# Antibody swaps against a Lelliottia fimbrial protein

The target is a fimbrial protein from Lelliottia sp. V104_15: MKNNILLACLLSTMTLPSLAADAVNIKVTGKVIASPCVVNNGSSDLAVDLSDIQASSLAVASATSPAVDFSLDFKNCPAGTTSVKAVFSGTPDSTNPKYYQNTGTATGVAVGLYQASNGFGRDNGTYIVQPVLEDGTVSIALQARAFSLAGAPTPGTISATIVATMEYN

The starting antibody Fv, with heavy (H:) and light (L:) chains each numbered sequentially: VH: EVQLVQSGAEVKKPGASVKVSCKASGYDFKNTSLYWVRQAPGQGLEWIGEIYSYGSFTNFNEKFKSRATLTVDTSTSTAYLELSSLRSEDTAVYYCARPNMMDYWGQGTLVTVSS VL: DIQMTQSPSSLSASVGDRVTITCKASQNIDSVLAWFQQKPGKAPKGLIRSDPILQSGVPSRFSGSGSGTDFTLTISSLQPEDFATYYCQQMNDDGSTFGQGTKVEIK

The two are predicted to dock like this:
Amino acid sequence: MKNNILLACLLSTMTLPSLAADAVNIKVTGKVIASPCVVNNGSSDLAVDLSDIQASSLAVASATSPAVDFSLDFKNCPAGTTSVKAVFSGTPDSTNPKYYQNTGTATGVAVGLYQASNGFGRDNGTYIVQPVLEDGTVSIALQARAFSLAGAPTPGTISATIVATMEYN
Amino acid sequence: EVQLVQSGAEVKKPGASVKVSCKASGYDFKNTSLYWVRQAPGQGLEWIGEIYSYGSFTNFNEKFKSRATLTVDTSTSTAYLELSSLRSEDTAVYYCARPNMMDYWGQGTLVTVSS
Amino acid sequence: DIQMTQSPSSLSASVGDRVTITCKASQNIDSVLAWFQQKPGKAPKGLIRSDPILQSGVPSRFSGSGSGTDFTLTISSLQPEDFATYYCQQMNDDGSTFGQGTKVEIK
């Protein structure tokens, strides 16, 4: 009986965590990501002008201005970069979050962003994935419109800031 | 003015293939998606698939994925639907349509599959 | 796949009536829902998107409402040219499905 207890104590002391107390775990993490393209010839700004919009054209709730076409253009996409994901963000309109808030002086209007190919709205938090063509270019065709929230807009300016954040794959 | 003009009616035997064309005009075809939709006699509308002319990317209704081929020729602004291994239940009017604003449909192409 | 169920499948109405057609999705829609009108022997014609956007040339008596799974097309005062079949359609980045249609007939 005493020999079995001594053997158990020796096994206990041989396995106790003195080695764990003298060890440091080193966790190495990282991520290999696709390389970026050159967007808008290196410019961080793109201005889209909706021009003058007659208030009468927005007199019906959910009426829109004519679309203004524009694009995000990418060049020199490196080998191994096969697509671009553009993630859109901006302040949603408080009454209809499918639209971006107007920070201009007109009331009763908001700004819609749309993918030109299908007309799908690209509101805050949405994205487009666009493949890289054989020539190393990408073009994301978009449309902007003013949107009548309730059919009673007031004259004034329209302004909204939309940020497109790129992810390459 | 935007137009989608489809090829003429077709009569086919079971097991054959059919290729329907859709010629677009009055807008920039190279950045467009087109839907293909069919309607059997006395029945509702059924979505077949879509093609995005940018890079010729496609999505299909799973029902058609093994038999349908969608292509575009951007030089002629023309989209094509090819449906193979035809059956009598494929008898329908076939439409092309723009999903953007949903304001333009082709006139339809009657495909009749009979022995 | 998202299933779209319309109700009723048919209805009879008189000129001047208010007509309501519903469309239910099998799951919440983050996608576009559109309403179409089709007359016999004609291609469908777009009316409204769920954004909502009234299509060009469509009379203001047509209105759409709803979100999530439940959507409604309303014709506030039915006119002789409105006797047709109506379809809903959902559309997203992965594809599209139609409702089975609602036939609106003269009473």

Every structure and outcome here comes from computing and comparing predicted interfaces, not from measurement.

## H:Y54F and H:N100Y

Any binding penalty from H:Y54F with H:N100Y? Yes, a large one is predicted, and the start remains the incumbent, the best design so far. H:Tyr54 hydrogen-bonds to the target backbone at Pro131 and Ser139, and H:Asn100 does so at Ala116 and Asn118. The variant cannot be placed reliably on the target. The lost hydroxyl, the added bulk or both could be responsible.

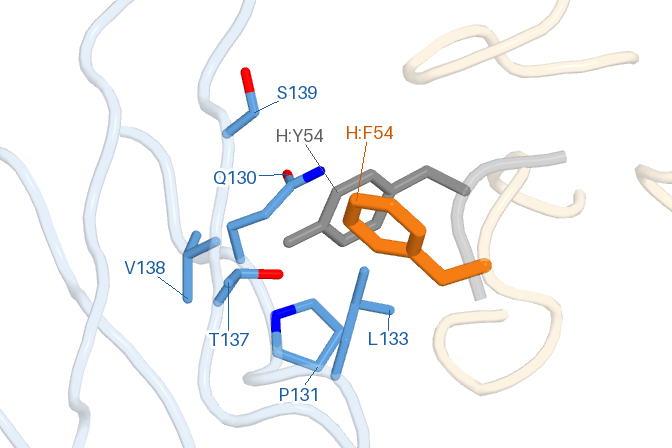
H:Y54F near target Pro131 and Ser139, with the old side chain gray, the new one orange and target residues blue. Dashes in these pictures mark polar contacts in a single prediction; the text follows the consensus of the predictions, so the two can differ.

## H:G55Y

Does H:G55Y loosen the binder's hold? No, the predicted hold is firmer, and this variant becomes the incumbent. Glycine only grazes target Leu133, whereas tyrosine rests against Pro131, plausibly because aromatic rings pair well with proline. Elsewhere, H:Asn100 gains a hydrogen bond to target Gln143 and H:Met101 meets Arg145, although H:Tyr54 and H:Phe57 give up contacts with Pro131.

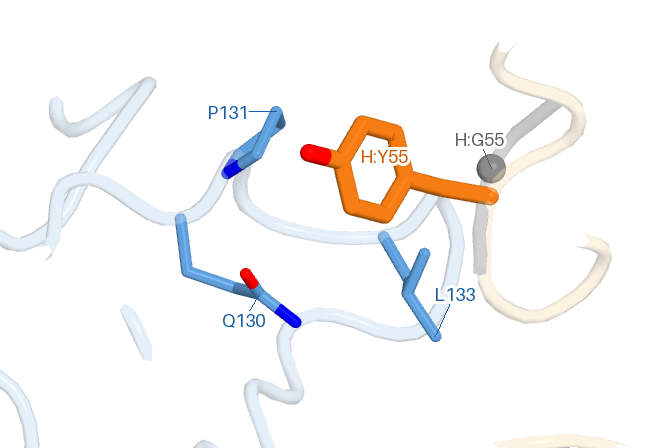
H:G55Y beside target Gln130, Pro131 and Leu133.

## H:Y55Q and L:S50G

How do H:Y55Q and L:S50G affect the favourability of binding? It falls steeply in the prediction. Glutamine removes the ring lying against target Pro131, while glycine replaces a serine that only brushes target Lys98. No dependable binding arrangement emerges, so neither swap can be singled out.

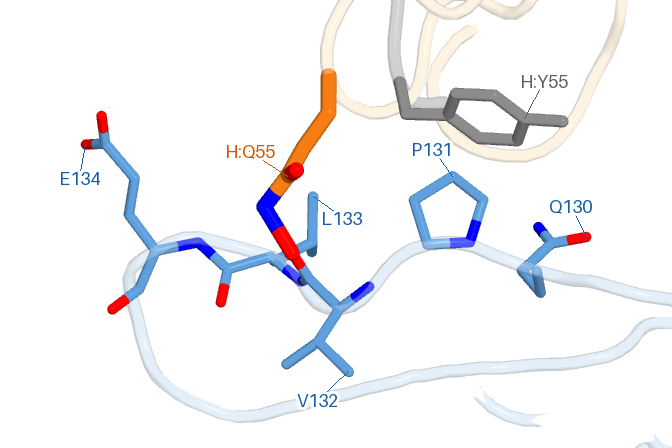
H:Y55Q near target Gln130, Pro131 and Leu133.

## H:M101Y

Is binding diminished in the H:M101Y variant? Yes, predicted binding is greatly diminished. Methionine lies against target Arg145, but tyrosine meets Tyr114 instead. H:Tyr54 also loses its contact with target Gln130 and its hydrogen bond to Ser139, suggesting that the rigid ring disturbs the wider fit.

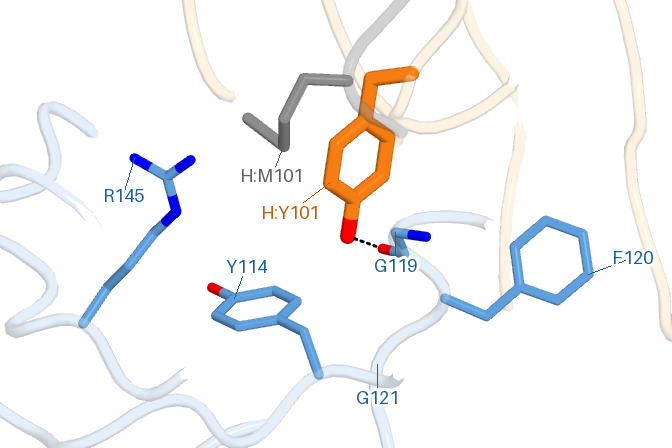
H:M101Y with target Tyr114 and Arg145.

## H:S33N

Any penalty from H:S33N? Yes, a large computed one. Both residues bond backbone to backbone with target Ser117, and asparagine adds packing there. However, H:Met101 parts from target Arg145 and H:Tyr54 from Gln130. A small side chain may suit this close backbone approach better.

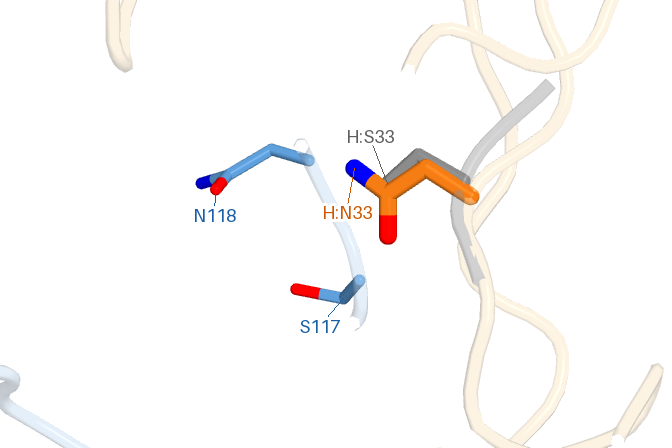
H:S33N beside target Ser117 and Asn118.

## H:N31R, H:M101Y and L:D93E

Do H:N31R, H:M101Y and L:D93E reduce the hold on the target? Yes, the modelled hold is much reduced. Arginine adds a hydrogen bond to target Ser139, tyrosine adds one to Arg145, and glutamate forms a salt bridge with Arg122. H:Tyr54 loses target Gln130, but the contacts, mostly gains, do not explain so large a drop.

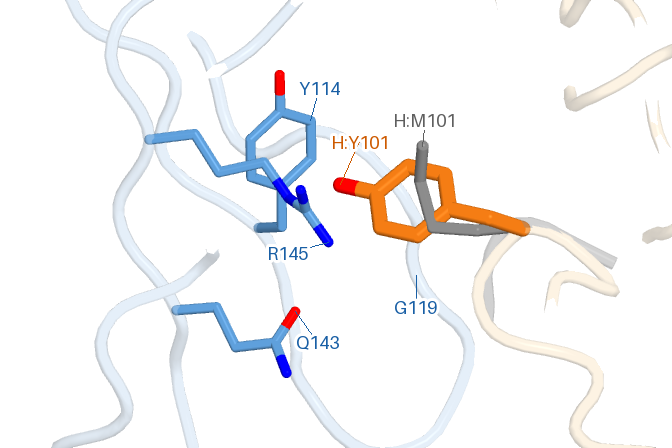
H:M101Y among target Tyr114, Gln143 and Arg145.

## H:N31R

What does H:N31R alone do to the favourability of binding? It is predicted to drop sharply. Arginine keeps asparagine's contact with target Ala141 and reaches Ser139, but H:Asn100 loses its bond to the target's Ala116 backbone and H:Tyr54 leaves Gln130. The long side chain may gain its bond at the expense of the surrounding fit.

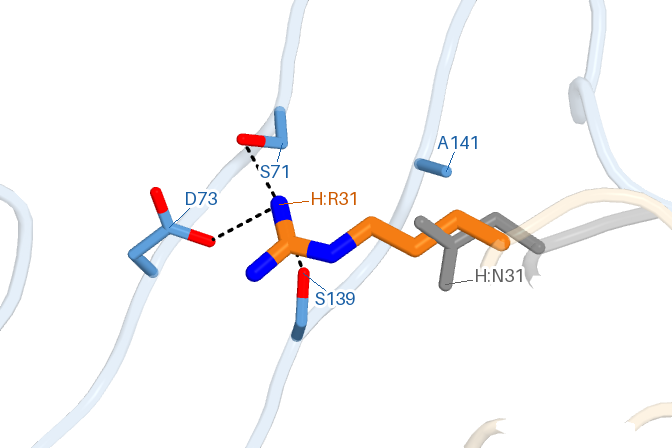
H:N31R near target Asp73, Ser139 and Ala141.

## H:N31R, H:P99L and L:D93E

Is binding diminished with H:N31R, H:P99L and L:D93E? Yes, it is expected to weaken. Arginine bonds to target Ser139 but gives up Ala141, while leucine, like the proline it replaces, hardly reaches the target. Glutamate's packing against target Phe120 and salt bridge to Arg122 apparently cannot rescue the combination.

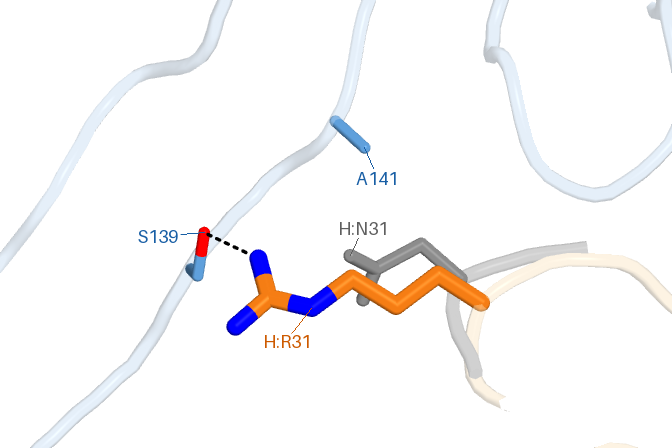
H:N31R with target Ser139 and Ala141.

## H:T32Y, H:Y52Q and L:N92T

Any binding cost from H:T32Y, H:Y52Q and L:N92T? None; the prediction is a bonus, and all three join H:G55Y in the incumbent. Where threonine merely skims the surface, H:Tyr32 covers target Ala116 and hydrogen-bonds to Asp69 and Gln143. H:Gln52 gives up the old ring's contact with target Ser117, and L:Thr92 stays at the fringe of Phe120.

H:Asn31 also gains a backbone bond to target Ser117, and H:Phe57 returns to Pro131. The reach and polar tip of H:Tyr32 look the likeliest source of the gain, though no variant isolates it.

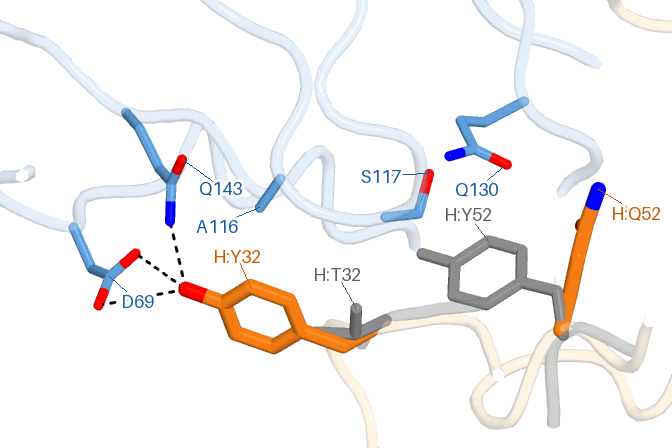
H:T32Y and H:Y52Q with target Asp69, Ala116, Ser117 and Gln143.

## H:Y55H and L:S31H

Do H:Y55H and L:S31H weaken the grip? No, the modelled grip tightens, and both swaps enter the incumbent. The smaller H:His55 keeps target Pro131 but releases Gln130 and Leu133, perhaps making room for H:Tyr54, which regains Gln130. L:His31 sits against target Phe120 as serine did, now offering a ring. Either swap could supply the benefit.

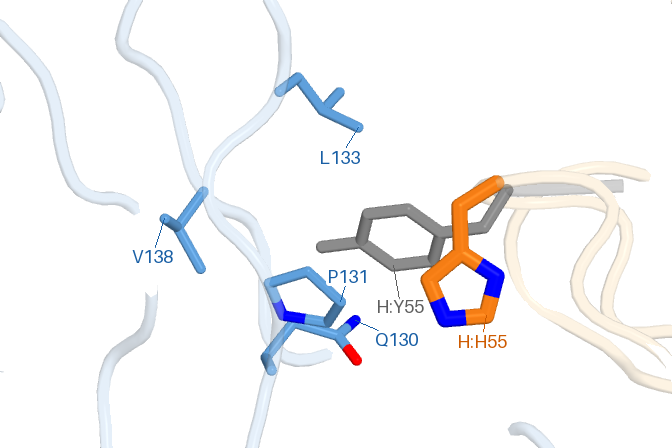
H:Y55H beside target Gln130, Pro131 and Leu133.

## H:H55Y, H:M101Y and L:D93E

How does the favourability of binding respond to H:H55Y, H:M101Y and L:D93E? It goes far down, as computed. H:Tyr101 adds a hydrogen bond to target Arg145, and L:Glu93 keeps the Arg122 salt bridge while touching Phe120. H:Tyr55 shifts from target Pro131 to Gln130 and Leu133, and H:Tyr54 loses Gln130 and its Ser139 bond. The adjacent tyrosines may be competing for space.

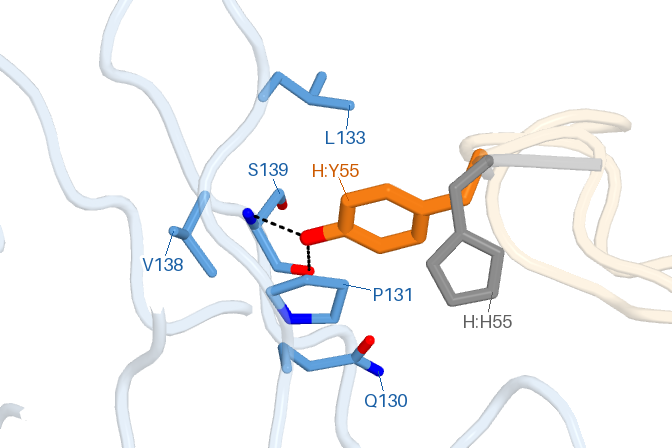
H:H55Y near target Gln130, Leu133 and Ser139.

## H:M101Y on the current incumbent

Is binding diminished when H:M101Y is the only swap in this background? Yes, it is predicted to be weaker. Tyrosine preserves methionine's packing against target Arg145 and adds a hydrogen bond, so the contacts do not account for the loss. Methionine's flexibility may simply fit better.

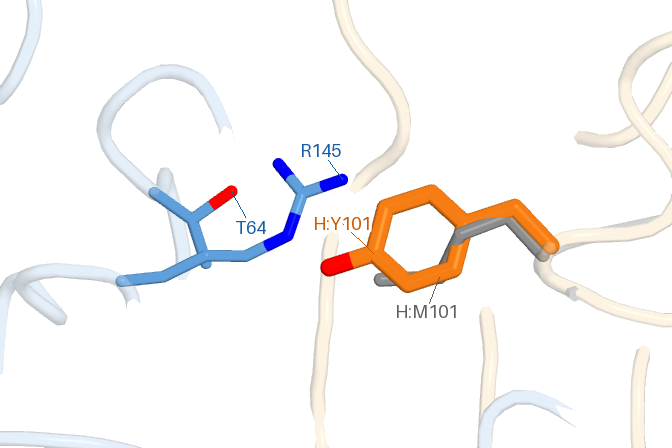
H:M101Y with target Thr64 and Arg145.

## H:S33N and H:M101Y

Any penalty from pairing H:S33N with H:M101Y? Yes, a penalty is predicted. Asparagine again adds packing against target Ser117, and tyrosine bonds to Thr64 while staying on Arg145, but H:Pro99 loses target Asn118. Each swap has fared badly alone, so both may contribute.

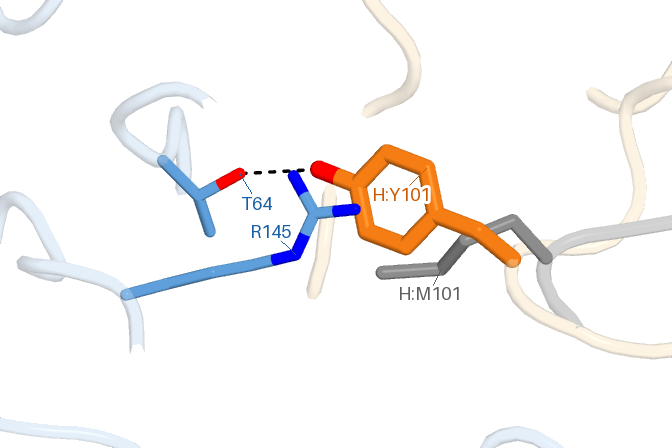
H:M101Y near target Thr64 and Arg145.

## H:N100G

Does H:N100G reduce how well the binder holds on? Yes, the expected hold is far weaker. Asparagine hydrogen-bonds to target Gln143 and the Ala116 backbone and lies against Gly119, while glycine makes only glancing contact. L:Arg49 and L:Pro52 also lose bonds to target Gly119 and Tyr99, respectively, suggesting that this side chain helps seat both chains.

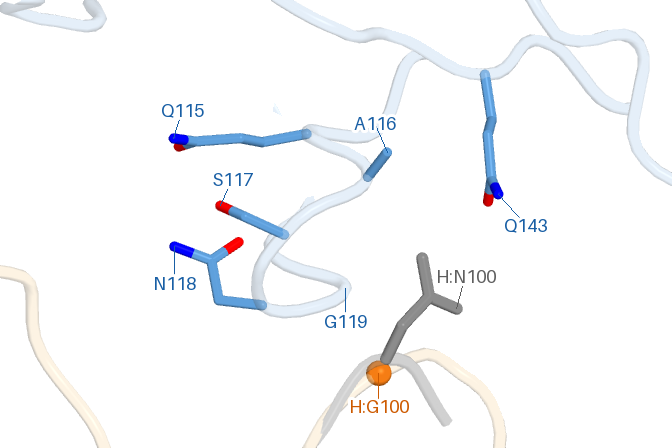
H:N100G among target Ala116, Gly119 and Gln143.

## H:H55Y, H:N100G and H:M101Y

Where do H:H55Y, H:N100G and H:M101Y leave the favourability of binding? Far lower, by prediction. Glycine again forfeits asparagine's hydrogen bonds, and H:Tyr55 takes over target Gln130 and the Ser139 backbone from H:Tyr54. New links from H:Tyr101 to target Thr64 and from L:Asp51 to Lys98 seem insufficient compensation.

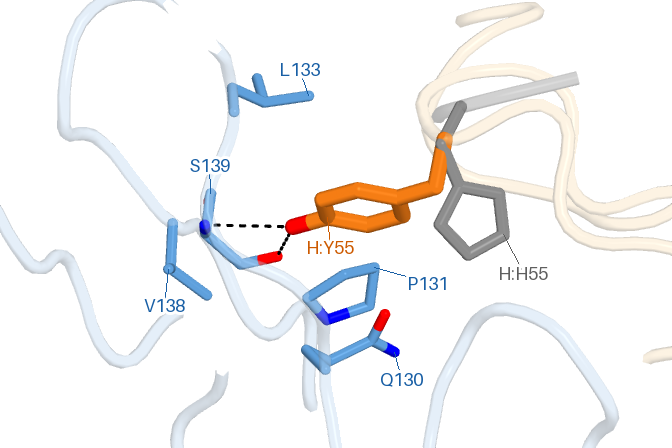
H:H55Y with target Gln130, Pro131, Leu133 and Ser139.

## H:F57Y and H:P99A

Is binding diminished with H:F57Y and H:P99A? No, predicted binding is about the same, and the incumbent stays. Either ring at H:57 rests on target Pro131, with no new bond from the hydroxyl. Alanine loosens proline's contact with target Asn118, which appears dispensable unless the swaps offset each other.

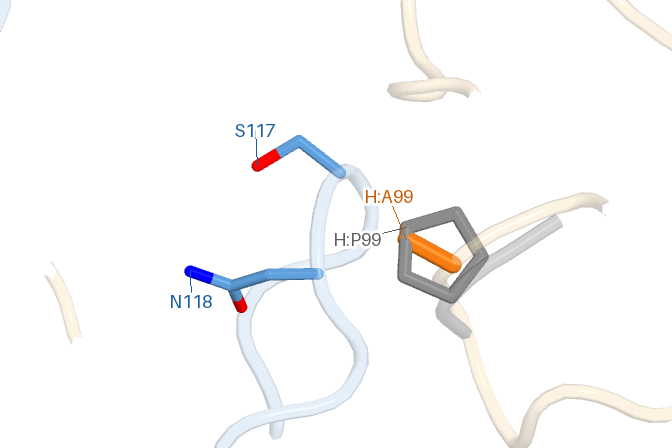
H:P99A beside target Ser117 and Asn118.

## The resulting design

Which design comes out best? The incumbent carrying H:T32Y, H:Y52Q, H:G55H, L:S31H and L:N92T is predicted to bind far better than the start, with a confidently modelled interface.

Its sequence: VH: EVQLVQSGAEVKKPGASVKVSCKASGYDFKNYSLYWVRQAPGQGLEWIGEIQSYHSFTNFNEKFKSRATLTVDTSTSTAYLELSSLRSEDTAVYYCARPNMMDYWGQGTLVTVSS VL: DIQMTQSPSSLSASVGDRVTITCKASQNIDHVLAWFQQKPGKAPKGLIRSDPILQSGVPSRFSGSGSGTDFTLTISSLQPEDFATYYCQQMTDDGSTFGQGTKVEIK

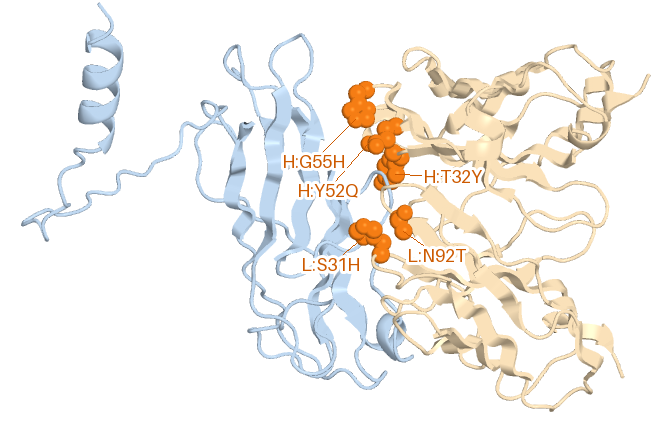
The whole final complex, with the target pale blue, the binder pale orange and side chains that differ from the start as orange spheres.

## What does this target want from a binder?

The predictions favour hydrogen bonding around the target's Ala116 to Gly119 loop and Gln143. That means asparagine at H:31 and H:100, a small serine at H:33, arginine at L:49 and, probably, tyrosine at H:32 reaching target Asp69.

They also favour rings around target Pro131: H:Tyr54 bonded to the Ser139 backbone, H:Phe57, and a ring at H:55, where tyrosine beats glycine and the best design has histidine. Flexible H:Met101 suits target Arg145. On the light chain, L:His31, L:Val32 and L:Met91 gather around target Phe120, L:Asp93 pairs with Arg122, and the unvaried L:Pro52 to L:Leu54 stretch supplies nonpolar packing near target Ser62 and Tyr114.

They disfavour arginine at H:31, asparagine at H:33, glycine at H:100 and tyrosine at H:101. Several of these add a local contact yet weaken predicted binding, so a swap is best judged across the whole interface.